A minibinder against a PadR family transcriptional regulator

The surface in question belongs to a PadR family transcriptional regulator from Actinomycetes. It is mostly helical, with leucines, valines and threonines lying among tryptophan and tyrosine rings, and the adjoining loops add several charged side chains.

The target sequence, which may be a single domain of the protein, is: MQQWLATPEKPEPYLQSTLYTKVVLALLTHRDASEILDTQRSEHLRMMRILTDRKRKGDLADQLICDHALFHLEADLRWLELTAARLDKLAEAVTTR

The starting design is a minibinder of 84 residues: MNERYFRRAMRLLVELIEEIAEYIEEESARSNLEPILEELIEYLEETGISEEVERYVRRLRRYLEEGDDDAFRRYVRRFRRYLQ

Every judgement of binding here, like every structure, comes from computation and not from measurement. Each step makes one or more replacements in the best design so far, which at first is the starting design, a binder that cannot be placed reliably on the target.

Consider E19→F/N32→S, in the binder's first and second helices respectively, which is predicted to leave binding about the same. Neither version has a dependable position on the target, so there are no contacts to compare, and the starting design stays.

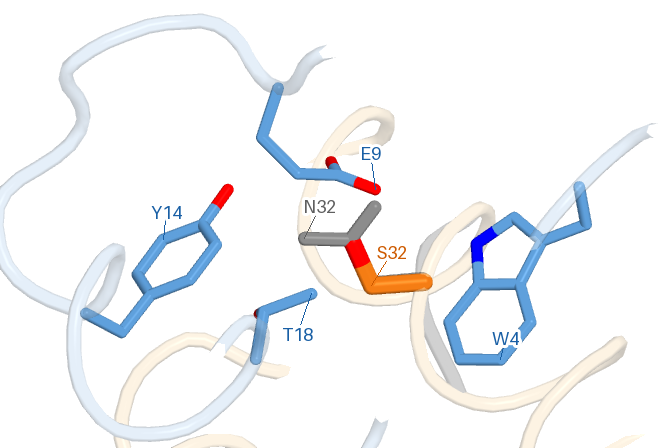
N32→S with target W4, E9, Y14 and T18, showing the old side chain in gray, the new one in orange and the target's residues in blue. Only one of the repeated predictions is pictured each time, with dashes for its possible hydrogen bonds; the description keeps to bonds found in a majority of the models.

Following E19→A/S28→R, the binder is expected to hold the target less tightly. The pair removes a negative charge and adds a positive one, but with the complex still uncertain, the loss cannot be traced to a contact or to either replacement. Both are dropped.

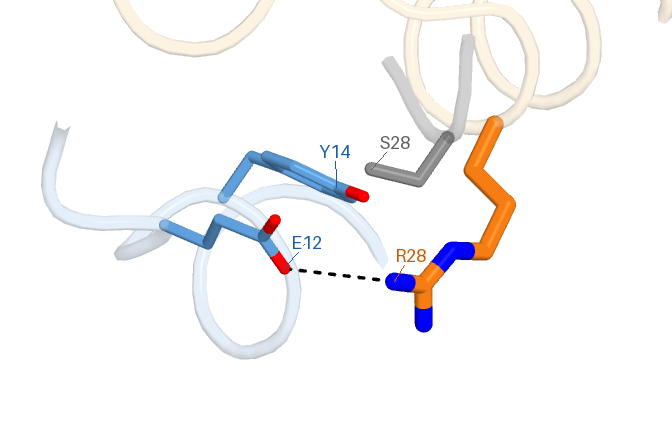
S28→R with target E12 and Y14.

The prediction for Y5→M/I36→V is essentially unaltered binding. Exchanging a ring for a flexible chain in the first helix and trimming a branched chain in the second leaves the placement unresolved, and neither is kept.

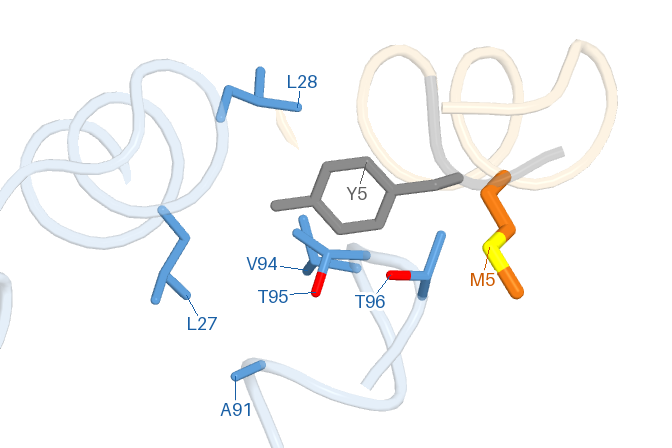
Y5→M with target L27, L28, V94 and T96.

Under E19→Y, the modelled interaction is disfavoured. Tyrosine serves less well here than glutamate, though there is no trustworthy structure to say why, and the glutamate remains.

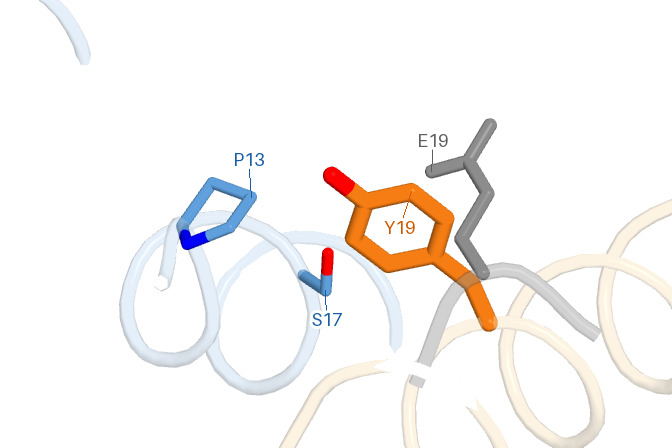
E19→Y with target P13 and S17.

The E38→R variant shows reduced predicted binding. This charge reversal on the second helix again yields no reliable complex, so it is set aside unexplained.

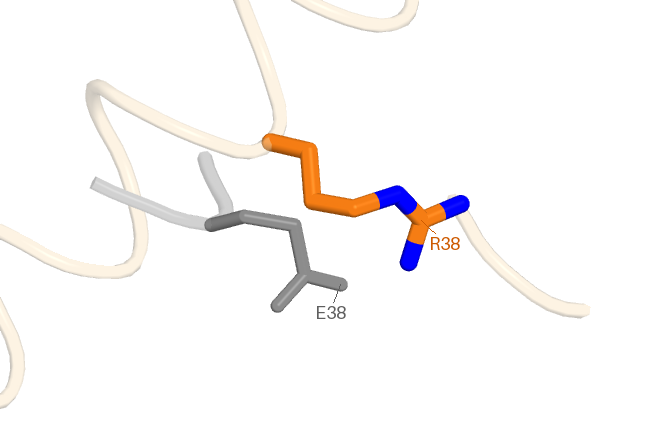
E38→R, with the old binder laid onto the new pose and no target residue near enough to draw.

The computed affinity of P35→N comes out far ahead of the best design so far. The binder now takes a well-defined position, with N35 resting against target W4. Proline lacks the backbone amide hydrogen that a helix uses for hydrogen bonding, so its removal probably lets the second helix form more regularly, which may matter as much as the new contact. N35 is carried forward.

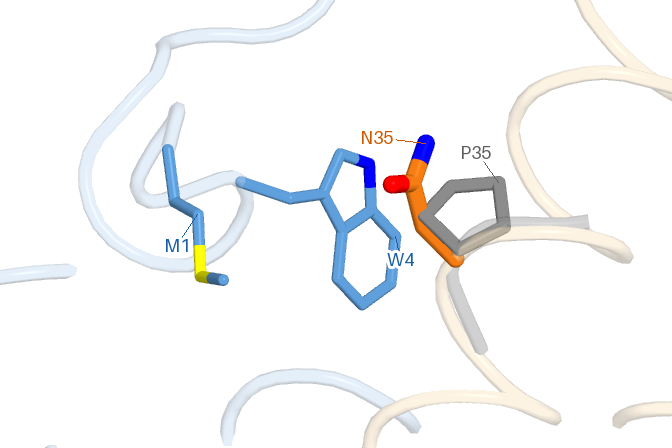
P35→N with target M1 and W4.

Consider E39→D, which greatly worsens predicted binding. Binder E39 lies against target L5 and L25, whereas aspartate reaches only L25, and binder N32 also loses its packing against target W4. The charge is the same, so the likely cause is the shorter chain, which offers the leucines less hydrocarbon. E39 stays.

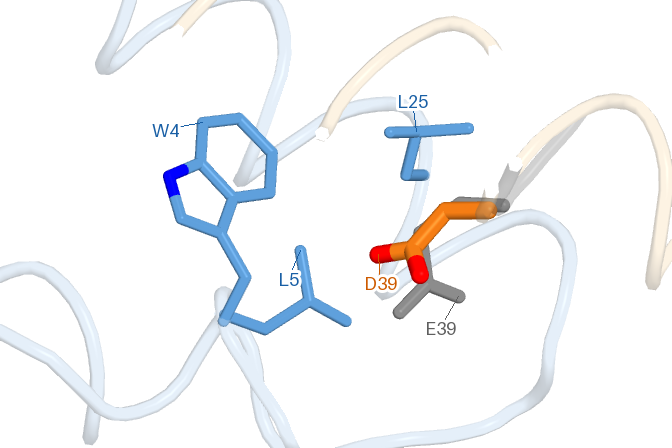
E39→D with target W4, L5 and L25.

Following A9→N, the binder is predicted to bind more tightly. The alanine, in the first helix, touches target L28 and V94. Asparagine gives up L28 but stays against V94 and forms a hydrogen bond to its backbone, which a methyl group cannot do. Farther along, binder I20 gains packing and E26 a hydrogen bond with target Y14, suggesting that the whole helix sits better. N9 is kept.

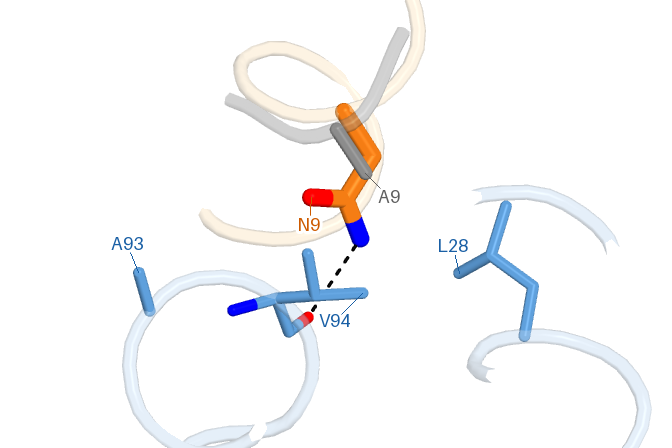
A9→N with target L28, A93 and V94.

The prediction for N9→L is impaired binding. Leucine touches target L28 and V94, and binder L40 gains target L25, but the hydrogen bond to V94 disappears. Binder R8 also loses its bond to the backbone of target A93, and binder L12 leaves target Y20. Polar attachment to the backbone appears to be worth more here than added nonpolar contact, and N9 remains.

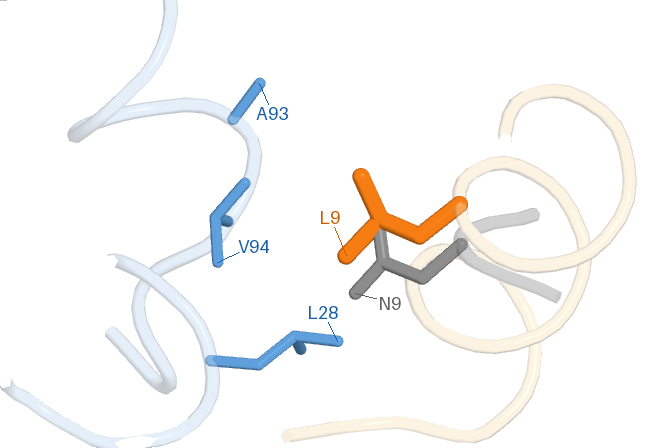
N9→L with target L28, A93 and V94.

Under Y5→S/I36→A, the modelled interaction is favoured. Binder Y5 lies against target T96, which serine only grazes, and I36 touches target W4 and T21, of which alanine keeps W4. Elsewhere, binder E39 and L40 pick up target L5 and L25 respectively, while binder L16 and I20 lose target T21 and Y14. The smaller side chains may let the second helix settle toward the target's leucines, but their separate effects are unknown. Both are carried forward.

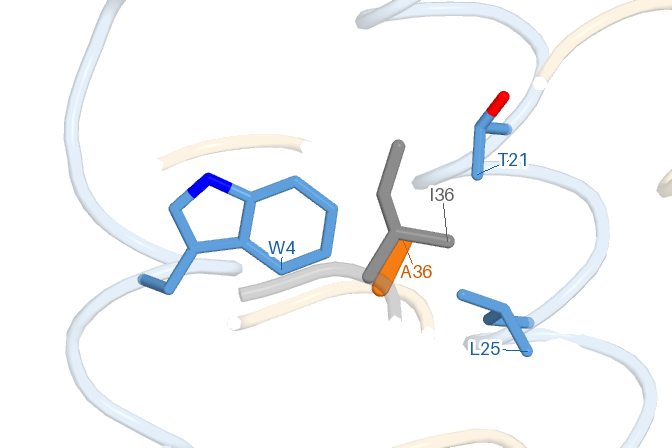
I36→A with target W4, T21 and L25.

The Y43→N variant shows reduced predicted binding. The tyrosine, on the second helix, covers target L28 and T29, while asparagine touches only T29. A short polar side chain seems a poor substitute for a ring lying on leucine, and the replacement is dropped.

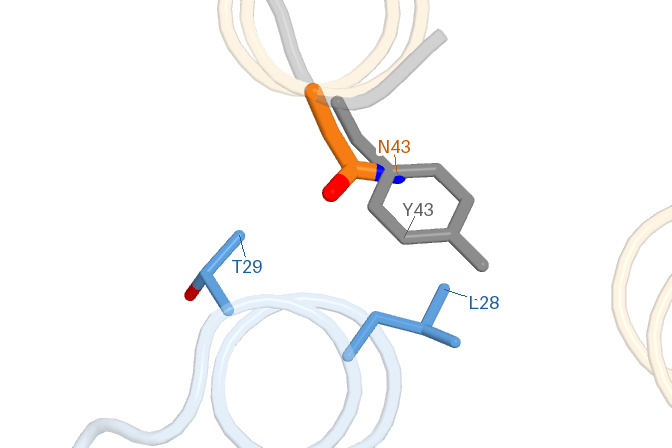
Y43→N with target L28 and T29.

The computed affinity of L13→V comes out behind the best design so far. Binder L13 extends from the first helix to target T21, V24 and L25. Valine reaches only V24, and binder E39 loses target L25 as well. Both side chains are nonpolar, so the difference is probably one of reach and shape. L13 is retained.

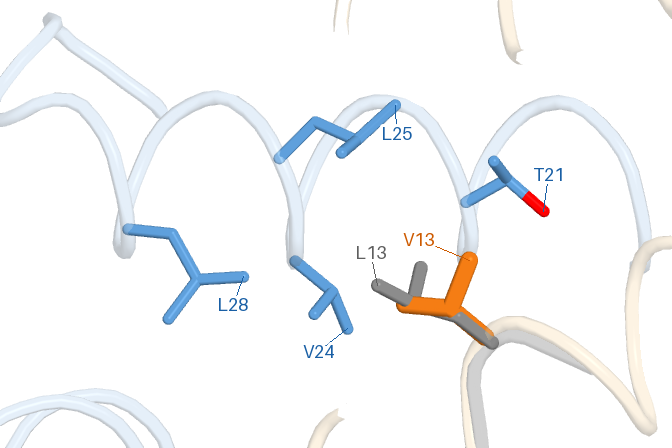
L13→V with target T21, V24, L25 and L28.

Consider N2→S/Y23→W, which leaves predicted binding much as it is. In the binder's opening loop, serine touches target R97 where asparagine has no lasting partner, and binder S5 gains a hydrogen bond to the backbone of target T96. Tryptophan lies on target P13 and Y14, as the tyrosine does. The added contacts bring no evident benefit, and neither replacement is adopted.

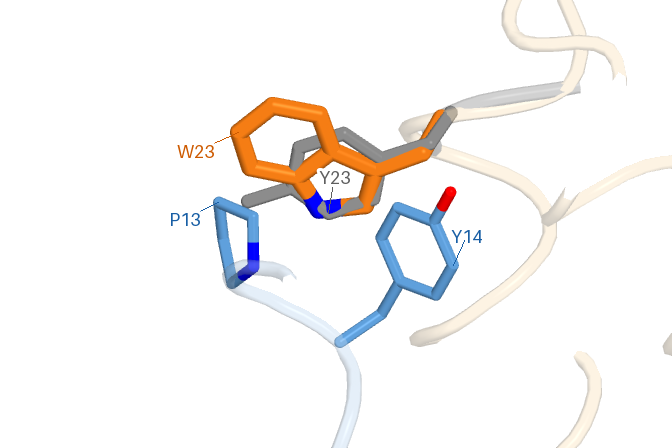
Y23→W with target P13 and Y14.

Following E39→I/Y43→F, the binder is expected to bind more tightly. At this stage E39 lies against target M1, W4, L5 and L25 and forms a salt bridge with target R31. Isoleucine gives up the salt bridge and exchanges M1 for Q2, keeping W4, L5 and L25. Phenylalanine keeps target L28 and loses T29. Wholly nonpolar side chains plausibly suit this leucine-rich patch, although neither replacement can be credited alone. Both are kept.

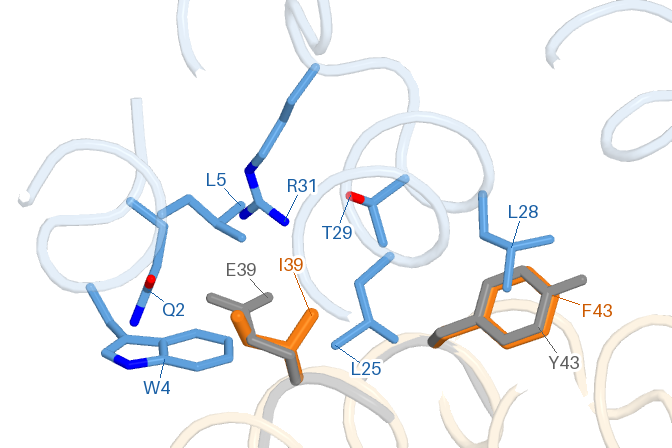
E39→I/Y43→F with target Q2, W4, L5, L25, L28, T29 and R31.

The prediction for L16→S/F43→K is impaired binding. Binder L16 lies against target S17 and Y20, and serine keeps only S17. Lysine trades the ring's packing on target L28 for a hydrogen bond to that residue's backbone. Lost hydrophobic contact at either site could be responsible, and the pair is discarded.

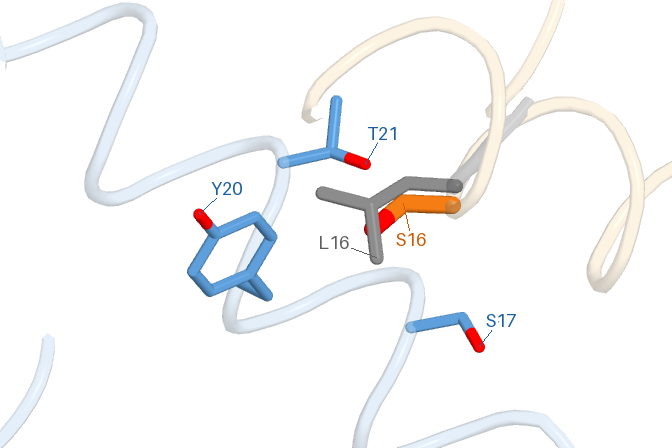
L16→S with target S17, Y20 and T21.

Under M1→K/N32→M, the modelled interaction is strongly disfavoured. Binder M1 only brushes target L28 and V94, and lysine finds no regular partner. Binder N32 forms hydrogen bonds with target W4, E9 and T18; methionine preserves the packing on W4 and T18 but makes none of those bonds. New contacts from binder N2 to target T96 and from binder L16 to target T21 do not compensate. The lost polar network is the likelier cause, though it is not tested alone, and neither replacement is kept.

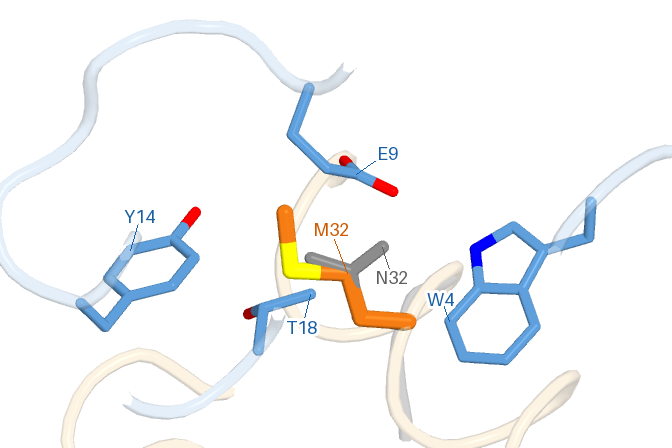
N32→M with target W4, E9, Y14 and T18.

The N9→L variant, now made in the updated design, again shows reduced predicted binding. Leucine adds contact with target L28 at the cost of the hydrogen bond to target V94, and binder R8 once more lets go of target A93. The recurrence supports the inference that these bonds to the backbone matter. N9 stays.

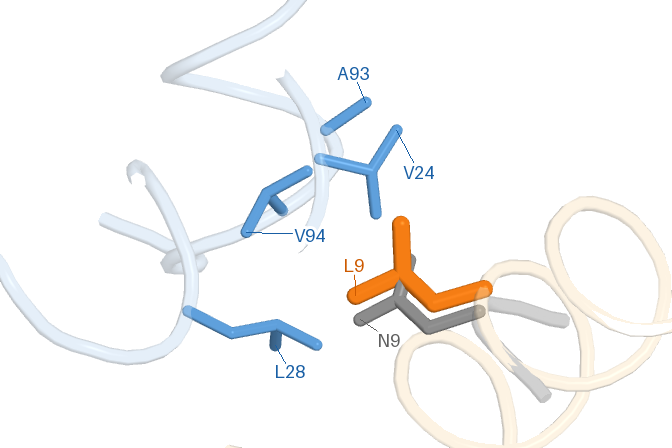
N9→L with target V24, L28, A93 and V94.

The computed affinity of L12→F/L13→A comes out far behind the best design so far. Beforehand, binder L12 rests on target Y20, and binder L13 on target T21, V24 and L25; afterwards the binder can no longer be placed with confidence. Harm from shortening position 13 would agree with the valine result, but the bulkier ring at position 12 may also contribute. Both leucines are retained.

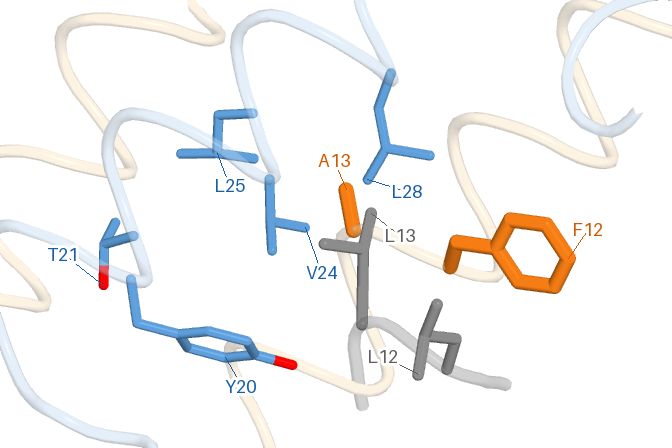
L12→F/L13→A with target Y20, T21, V24, L25 and L28.

The best design overall carries Y5→S/A9→N/P35→N/I36→A/E39→I/Y43→F. It has a confidently modelled interface and is predicted to bind far better than the starting design.

Its sequence is: MNERSFRRNMRLLVELIEEIAEYIEEESARSNLENALEILIEFLEETGISEEVERYVRRLRRYLEEGDDDAFRRYVRRFRRYLQ

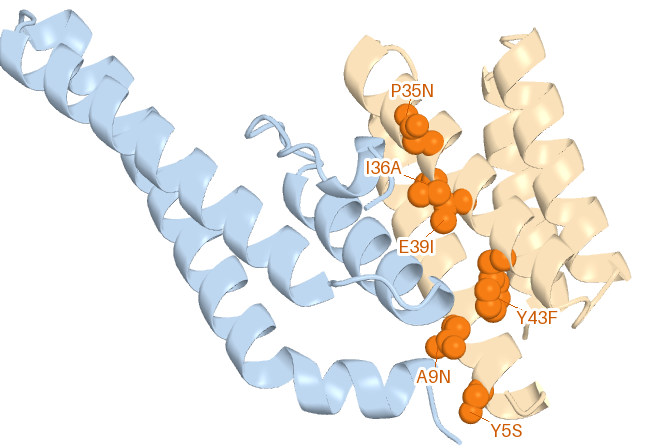
The whole final complex, with the target in pale blue, the binder in pale orange and the side chains that differ from the start as orange spheres.

Against this target, the predictions favour a pair of helices that combine nonpolar packing with well-placed hydrogen bonds. On the first helix, they favour the reach of leucine at position 13, against target T21, V24 and L25, with binder L12 and L16 on target Y20. Position 9 does best with asparagine, which bonds to the backbone of target V94 while binder R8 bonds to that of A93. Binder I20, Y23, E26, S28 and A29 gather around target Y14, and binder E19 bonds to target S17, though the separate worth of these contacts is not established.

On the second helix, the predictions favour asparagine at position 32, bonding to target W4, E9 and T18, and asparagine in place of proline at 35. Alanine at 36, isoleucine at 39 and an aromatic ring at 43 extend the packing across target W4, L5, L25 and L28, although the evidence for the alanine and isoleucine comes from paired replacements. The things to avoid are proline at 35, leucine at 9, valine at 13, aspartate at 39, polar substitutes for the ring at 43 and, less certainly, serine at 16 or a side chain at 32 that cannot keep its hydrogen bonds.